The target was a sensory transduction regulator from Brevundimonas, or possibly one domain of it. Its binding site lay mostly across beta strands, where hydrophobic residues and glycines were bordered by glutamates, tyrosines and an arginine.

Target sequence: MHMFRLAAVVAALSLSAGAASAQVTPQAVSDWLSGRALTPELVTEGEESFIRVQDEGLTWLLFFYGCEAQGCDSLQFGAGFTNDSITQDMVNAWNRDRRFLKAYFEAGEEGSAIVQYDMIPTAGAPMDHLSDHVDLWRGTLADFAVHVGYLQAAAEAE

The starting design was a three-helix minibinder of 69 residues: SDKSEKLIIIILPFERAYQKAIDKGEDVLSDEEVEKLVRMVKAGLELNGLEESDEEIKKTIAELQKKRQ

Here is the predicted structure of the unmutated complex.
């Protein structure tokens, strides 16, 4: 066993820089969403912000955590659906059978399903990272909306 | 309905506010935190062409909070 091989492996491992999370601002995220054929509206009250996004037949919110002057550490997507057909069993079935988005049931005069999804942007390419998660959220949220009867499946609509 | 839509517009920002309280080791929103939340909810209602009194929003927040405690 040559010492040279071990030294090369150690040097390669020592060149690994630790990734740092990137902070993003609500305004920068809102501007970015506008460039993607989405209709964001940024709401700011004092230090608190969220974005309402109109996404074709769906409306969802984007919240921010760990905010300081230079930006926020993480984001949370959120949406809610209410109709008289939504049940706790429907929501539980989604959670059991589907990855990524998780939901909870809120009882009331009509049943509500609340869907949430969190992400932490990575350093280096935080907007590319955000893009992947926005695409995942949009597609999976649409599937959830069909699951709870808010949207009609595309094949059935024809 | 307007009532159901208003509830969703309250629940989502409430969950964020309540999570922040939990992260600090608390299980209740302070009066100042509730007032901030009411302003956020009213801004969200306005975006959706809806209105609600501060009193009704606070009542709903209190009910939601009780369910989580």
């Amino acid at each position: 066993m040559h010492m040279f091989r071990l030294a090369a492996v150690v040097a390669a491992l020592s060149l690994s820089a630790g990734a740092a999370s990137a902070q993003v601002t609500p305004q920068a995220v809102s501007d970015w969403l506008s460039g993607r054929a989405l209709t964001p509206e940024l709401v700011t009250e004092g230090e608190e912000s969220f974005i309402r996004v109109q996404d074709e037949g769906l409306t969802w919110l984007l919240f921010f955590y760990g905010c300081e002057a230079q930006g926020c550490d993480s984001l949370q997507f959120g949406a809610g659906f209410t109709n008289d057909s939504i049940t706790q069993d429907m929501v539980n079935a989604w959670n059991r059978d589907r990855r990524f988005l998780k939901a909870y049931f809120e009882a009331g005069e009509e049943g509500s399903a609340i869907v949430q999804y969190d992400m932490i942007p990575t350093a280096g390419a935080p907007m590319d990272h955000l893009s992947d998660h926005v695409d995942l959220w949009r597609g999976t949220l649409a599937d959830f909306a069909v699951h709870v009867g808010y949207l009609q499946a595309a094949a059935e609509a024809e | 309905s307007d009532k159901s839509e208003k509830l969703i517009i309250i629940i989502l920002p409430f969950e964020r506010a309540y999570q922040k309280a939990i992260d600090k080791g608390e299980d209740v929103l302070s009066d100042e935190e509730v007032e901030k939340l009411v302003r956020m909810v009213k801004a969200g209602l306005e975006l959706n062409g809806l209105e609600e009194s501060d009193e009704e929003i606070k009542k709903t927040i209190a009910e939601l909070q009780k369910k989580r405690q």

All structures and outcomes here were computed, and none was measured in a laboratory. Each mutant was compared with the template, the best design so far.

The first mutant changed binder isoleucine 11, which touched the target's Glu106 and Ile114, to tyrosine. Mutant and template were predicted to bind about equally, and isoleucine stayed. Tyr11 kept both contacts and hydrogen-bonded to target Tyr104, but the binder's Glu15 and Arg68 lost their bonds to that residue, suggesting an even trade.

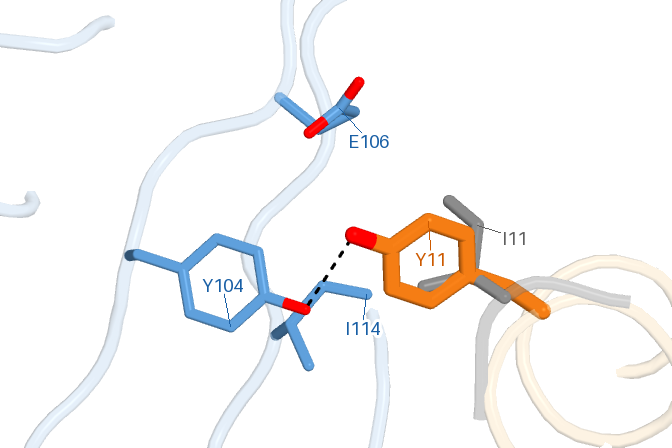
Isoleucine 11 (gray, old) to tyrosine (orange, new), with target Tyr104, Glu106 and Ile114 (blue). Dashes in these pictures mark polar contacts in a single prediction; some don't hold up in repeat predictions, and the text doesn't count them.

Methionine 40 to valine altered a second-helix residue lying against target Glu45, Glu48, Ser49 and Phe50. After this substitution, predicted affinity held, and the template was unchanged. Val40 reached all but Ser49, so a shorter nonpolar side chain apparently sufficed.

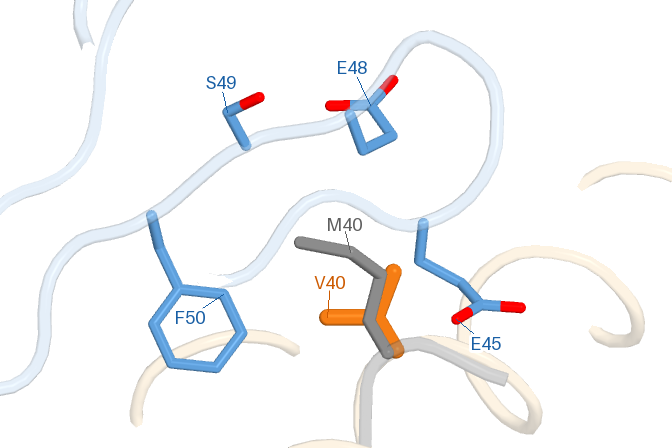
Methionine 40 to valine, with target Glu45, Glu48, Ser49 and Phe50.

Leucine 12 to isoleucine came with glutamine 19 to leucine. Leu12 sat among target Leu61, Phe63, Gly78 and Ala79, while Gln19 touched target Tyr65. Together, the changes sharply decreased the binder's predicted affinity. Ile12 kept the same neighbors, whereas Leu19 had no stable partner. Either altered branching or the lost Tyr65 contact could have contributed.

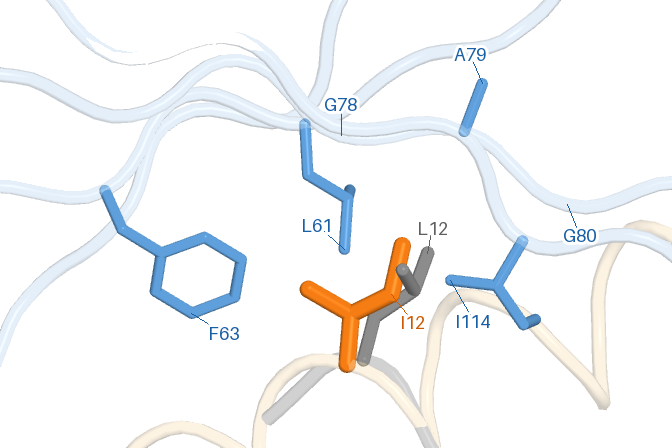
Leucine 12 to isoleucine, with target Leu61, Phe63, Gly78 and Ala79.

Methionine 40 to lysine returned to the contact with target Glu45, Glu48, Ser49 and Phe50. This mutant was predicted to bind more weakly than the template. Lys40 formed a salt bridge with Glu48 and lost Ser49. Since valine had also lost Ser49, the likelier cost was partly removing a charged group from water.

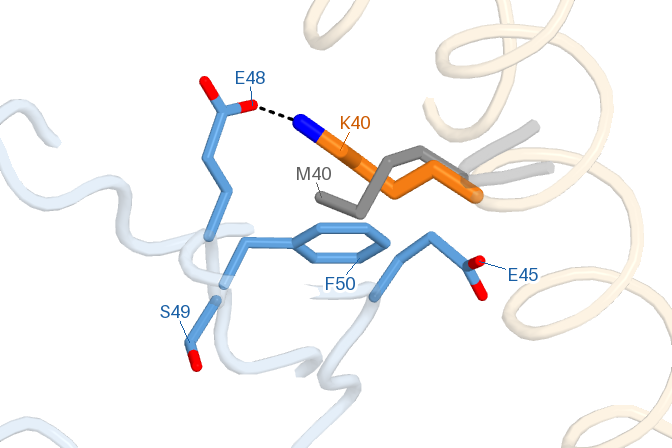
Methionine 40 to lysine, with target Glu45, Glu48, Ser49 and Phe50.

Leucine 47 to tyrosine was paired with asparagine 48 to histidine. Leu47 touched target Glu41, Val43 and Arg52, and both its backbone and Asn48 hydrogen-bonded to that arginine. As a result of the pair, computed affinity fell. His48 still bonded to Arg52, but Tyr47 lost hold of it, perhaps because two rings fitted poorly there.

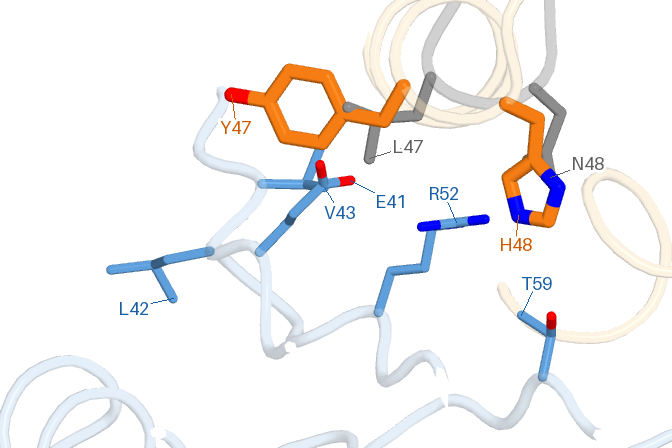
Leucine 47 to tyrosine and asparagine 48 to histidine, with target Glu41, Val43 and Arg52.

Leucine 7 to phenylalanine accompanied asparagine 48 to serine. Leu7 only grazed target Ser112, and Asn48 bonded to target Arg52. These changes increased the binder's predicted affinity, and both entered the template. Phe7 lay against target Glu106, Ser112 and Ile114, Ser48 kept the hydrogen bond, and binder Glu5 gained a salt bridge to Arg52. The ring plausibly covered unused surface, although neither substitution was tested alone.

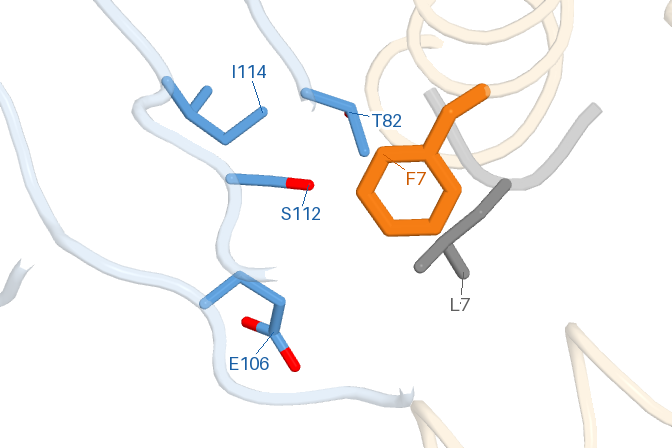
Leucine 7 to phenylalanine, with target Thr82, Glu106, Ser112 and Ile114.

The next mutant combined isoleucine 11 to threonine with lysine 36 to tyrosine. Ile11 touched target Glu106 and Ile114, and Lys36 touched target Glu48. Against the new template, predicted binding was weaker. Tyr36 hydrogen-bonded to the target backbone at Glu45 and Glu48, but Thr11 retained only Ile114. Lost nonpolar bulk may have outweighed the added bonds.

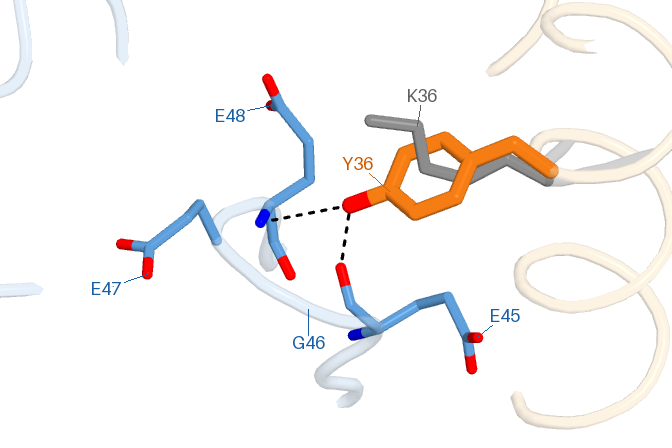
Lysine 36 to tyrosine, with target Glu45, Gly46, Glu47 and Glu48.

Glutamate 15 to valine was tried with lysine 67 to arginine. Glu15 hydrogen-bonded to target Tyr104, near the like charge of target Glu106; Lys67 paired with Glu106 and bonded to the target's Ala107 backbone. With these substitutions, modelled affinity decreased. Arg67 preserved both links, while Val15 could not bond to Tyr104, making valine the likelier cause.

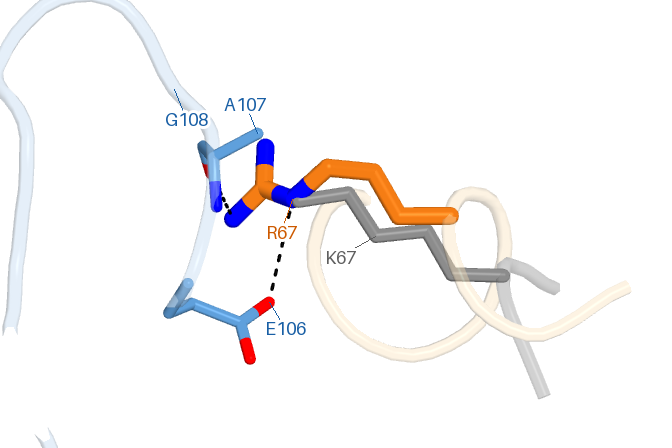
Lysine 67 to arginine, with target Glu106, Ala107 and Gly108.

Serine 4 to glycine removed a side chain at a position that touched target Phe81 and bonded to the target's Thr82 backbone. The change raised the binder's predicted affinity and was carried forward. Gly4 merely brushed target Thr82 and Glu110, while binder Lys3 switched its salt bridge from Glu110 to target Glu109. The helix may have settled differently, but the contacts offered no clear explanation.

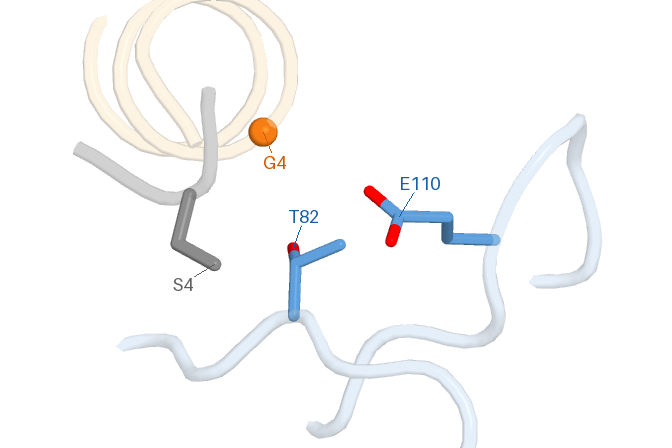
Serine 4 to glycine, with the old binder laid onto the new pose near target Thr82 and Glu110.

Leucine 12 to tryptophan came with leucine 64 to lysine. Leu12 occupied the patch around target Phe63 and Gly78, and Leu64 rested on target Glu106. The mutant was predicted to bind far more weakly than the template. Trp12 extended to target Gln76, Phe77 and Gln116, and Lys64 formed a salt bridge with Glu106. However, binder Ile11 lost Glu106 and binder Glu15 lost its hydrogen bond, so the bulky ring may have displaced the first helix.

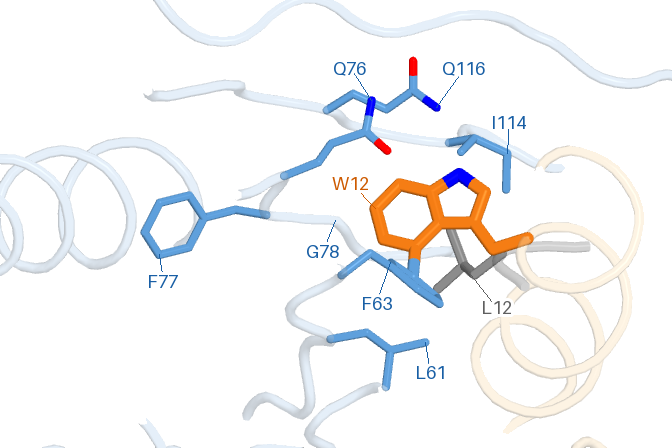
Leucine 12 to tryptophan, with target Leu61, Phe63, Gln76, Phe77 and Gln116.

Lysine 67 to arginine was then made alone, at the contact with target Glu106 and Ala107. Predicted affinity held, and lysine stayed. Arg67 made the same salt bridge and backbone bond, which further implicated Val15 in the earlier pair.

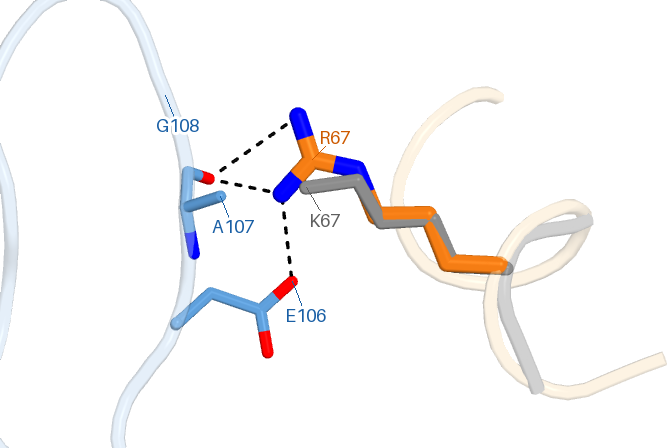
Lysine 67 to arginine, beside target Glu106, Ala107 and Gly108.

Glutamate 15 to aspartate shortened the side chain that touched and bonded to target Tyr104. The change left the binder's computed affinity about the same and was not adopted. Asp15 kept that bond and added another to target Gln116. Either acid seemed able to serve Tyr104.

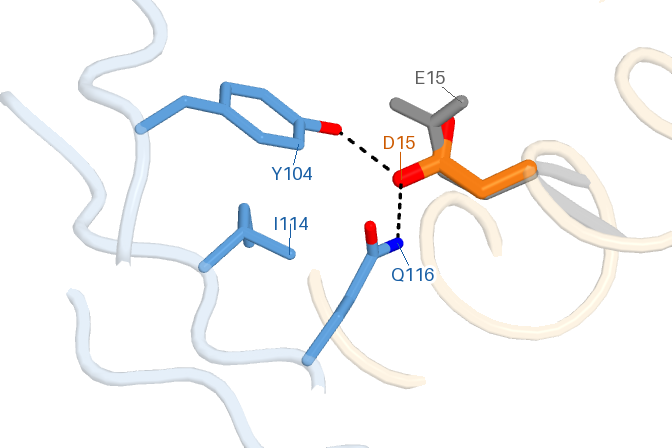
Glutamate 15 to aspartate, with target Tyr104, Ile114 and Gln116.

Leucine 12 to isoleucine, now alone, reshaped the residue facing target Leu61, Phe63, Gly78 and Ala79. Relative to the template, this mutant was expected to bind more weakly. Ile12 lost Gly78, and binder Arg68 lost its bond to target Tyr104. Because isoleucine had kept Gly78 in the earlier pair, the shared problem was more likely its shape, which branches close to the backbone.

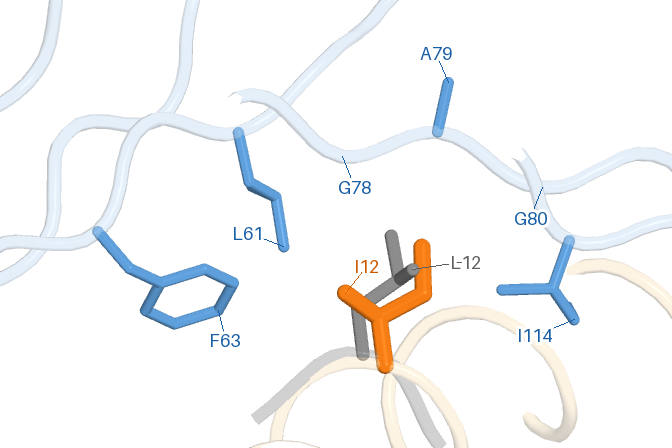
Leucine 12 to isoleucine, beside target Leu61, Phe63, Gly78 and Ala79.

Isoleucine 8 to glutamine was combined with proline 13 to tyrosine. The old residues touched target Gly80 and Phe63, respectively. As a result of the pair, predicted affinity dropped steeply. Gln8 still met Gly80, Tyr13 spread over target Phe50, Leu61 and Phe63, and binder Phe7 lost target Ser112. Burying a polar amide without a partner may have been costly, though tyrosine could have contributed.

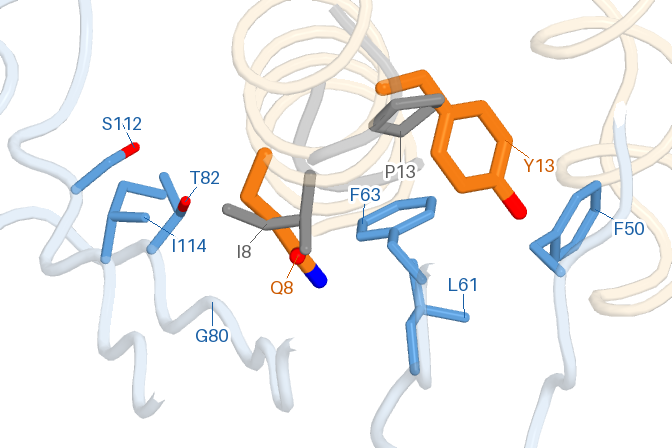
Isoleucine 8 to glutamine and proline 13 to tyrosine, with target Phe50, Leu61, Phe63 and Gly80.

Isoleucine 8 to valine trimmed the side chain over target Gly80. This change did not appreciably alter the binder's modelled affinity, so isoleucine remained. Val8 still covered Gly80, suggesting that a smaller hydrophobic group was enough.

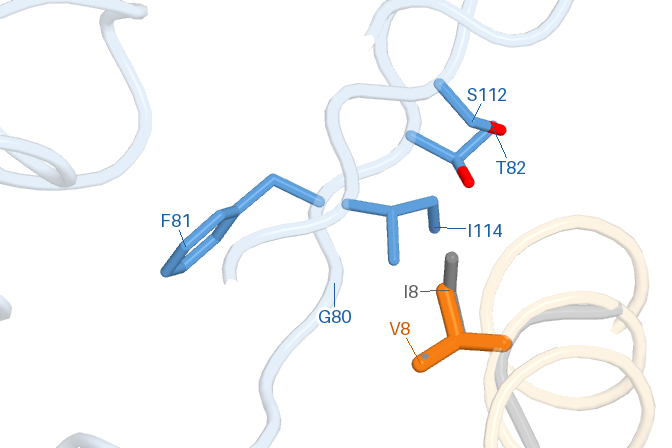
Isoleucine 8 to valine, with target Gly80, Phe81 and Thr82.

Proline 13 to tyrosine was next paired with arginine 16 to asparagine. Both old residues touched target Phe63, and Arg16 also engaged the target's Glu48, Tyr65 and Phe64 backbone. Mutant and template were predicted to bind similarly, and the template stood. Tyr13 again reached target Phe50 and Leu61, Asn16 bonded to Tyr65, and binder Lys20 took over the Phe64 bond. Either both substitutions were tolerated or their effects cancelled.

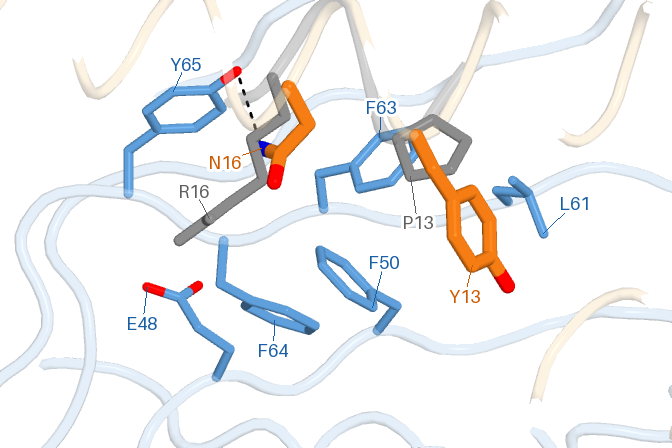
Proline 13 to tyrosine and arginine 16 to asparagine, with target Glu48, Phe50, Phe63 and Tyr65.

Leucine 64 to asparagine replaced a third-helix residue resting on target Glu106. With this substitution, computed affinity declined. Asn64 hardly reached Glu106, and the binder's Phe7 and Ile11 lost it too. Leucine probably supported this nonpolar cluster, which would also fit the loss of Ile11's contact in the Lys64 mutant.

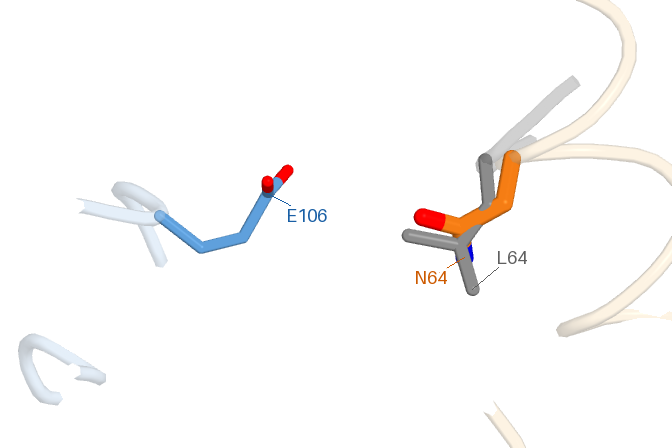
Leucine 64 to asparagine, with target Glu106.

Arginine 16 to alanine removed a side chain that formed a salt bridge with target Glu48, touched target Phe63 and Tyr65, and bonded to the target's Phe64 backbone. The change increased the binder's predicted affinity and was kept. Ala16 touched only Phe63, but binder Lys20 took up the Phe64 bond and Tyr65 contact, and binder Pro13 reached target Leu61. Lys20 had done likewise beside Asn16, so alanine's small size and preference for helices may also have mattered.

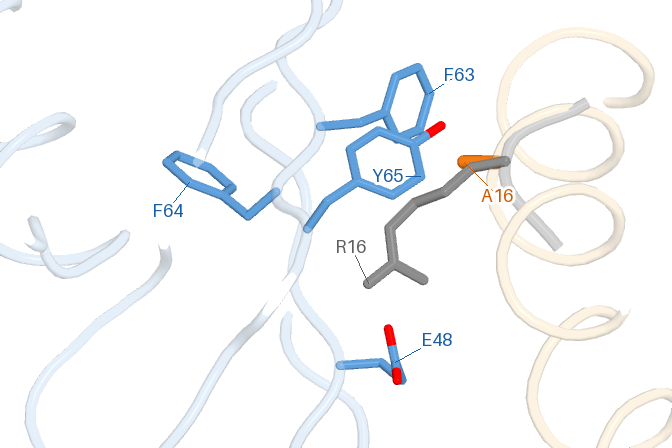
Arginine 16 to alanine, with target Glu48, Phe63, Phe64 and Tyr65.

The best design overall carried leucine 7 to phenylalanine, asparagine 48 to serine, serine 4 to glycine and arginine 16 to alanine. Its interface was modelled with confidence, and it was predicted to bind far better than the starting design.

Final sequence: SDKGEKFIIIILPFEAAYQKAIDKGEDVLSDEEVEKLVRMVKAGLELSGLEESDEEIKKTIAELQKKRQ

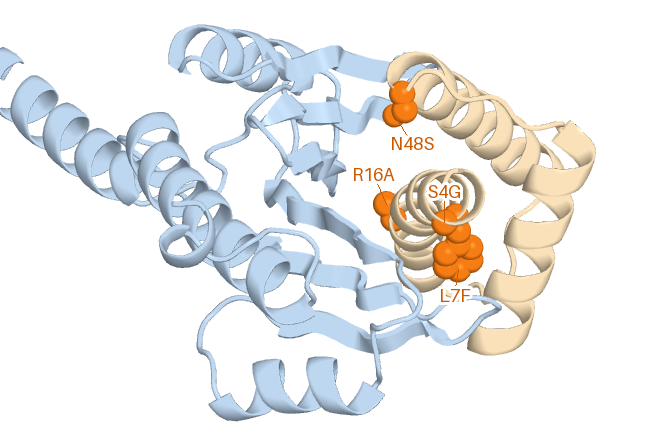
The final complex, with the target pale blue, the binder pale orange and the side chains that differ from the start as orange spheres.

The predictions favored a first helix with a closely fitting nonpolar face: Leu12 against target Leu61, Phe63, Gly78 and Ala79, isoleucine or valine at position 8 over target Gly80, and isoleucine or tyrosine at 11 beside target Ile114. Small residues were preferred at binder positions 4 and 16, and Phe7 and Ser48 were favored as a pair. Around this core, the models accepted either acid at 15 for target Tyr104, lysine or arginine at 67 for target Glu106, and methionine or valine at 40 near target Phe50, while preferring leucine at 64.

The predictions argued against isoleucine at binder position 12, lysine at 40 and asparagine at 64. Tryptophan at 12, glutamine at 8, threonine at 11, valine at 15 and rings at 47 and 48 were also suspect, though tested only in pairs. On this acidic surface, close fit appeared to count for more than added salt bridges or hydrogen bonds.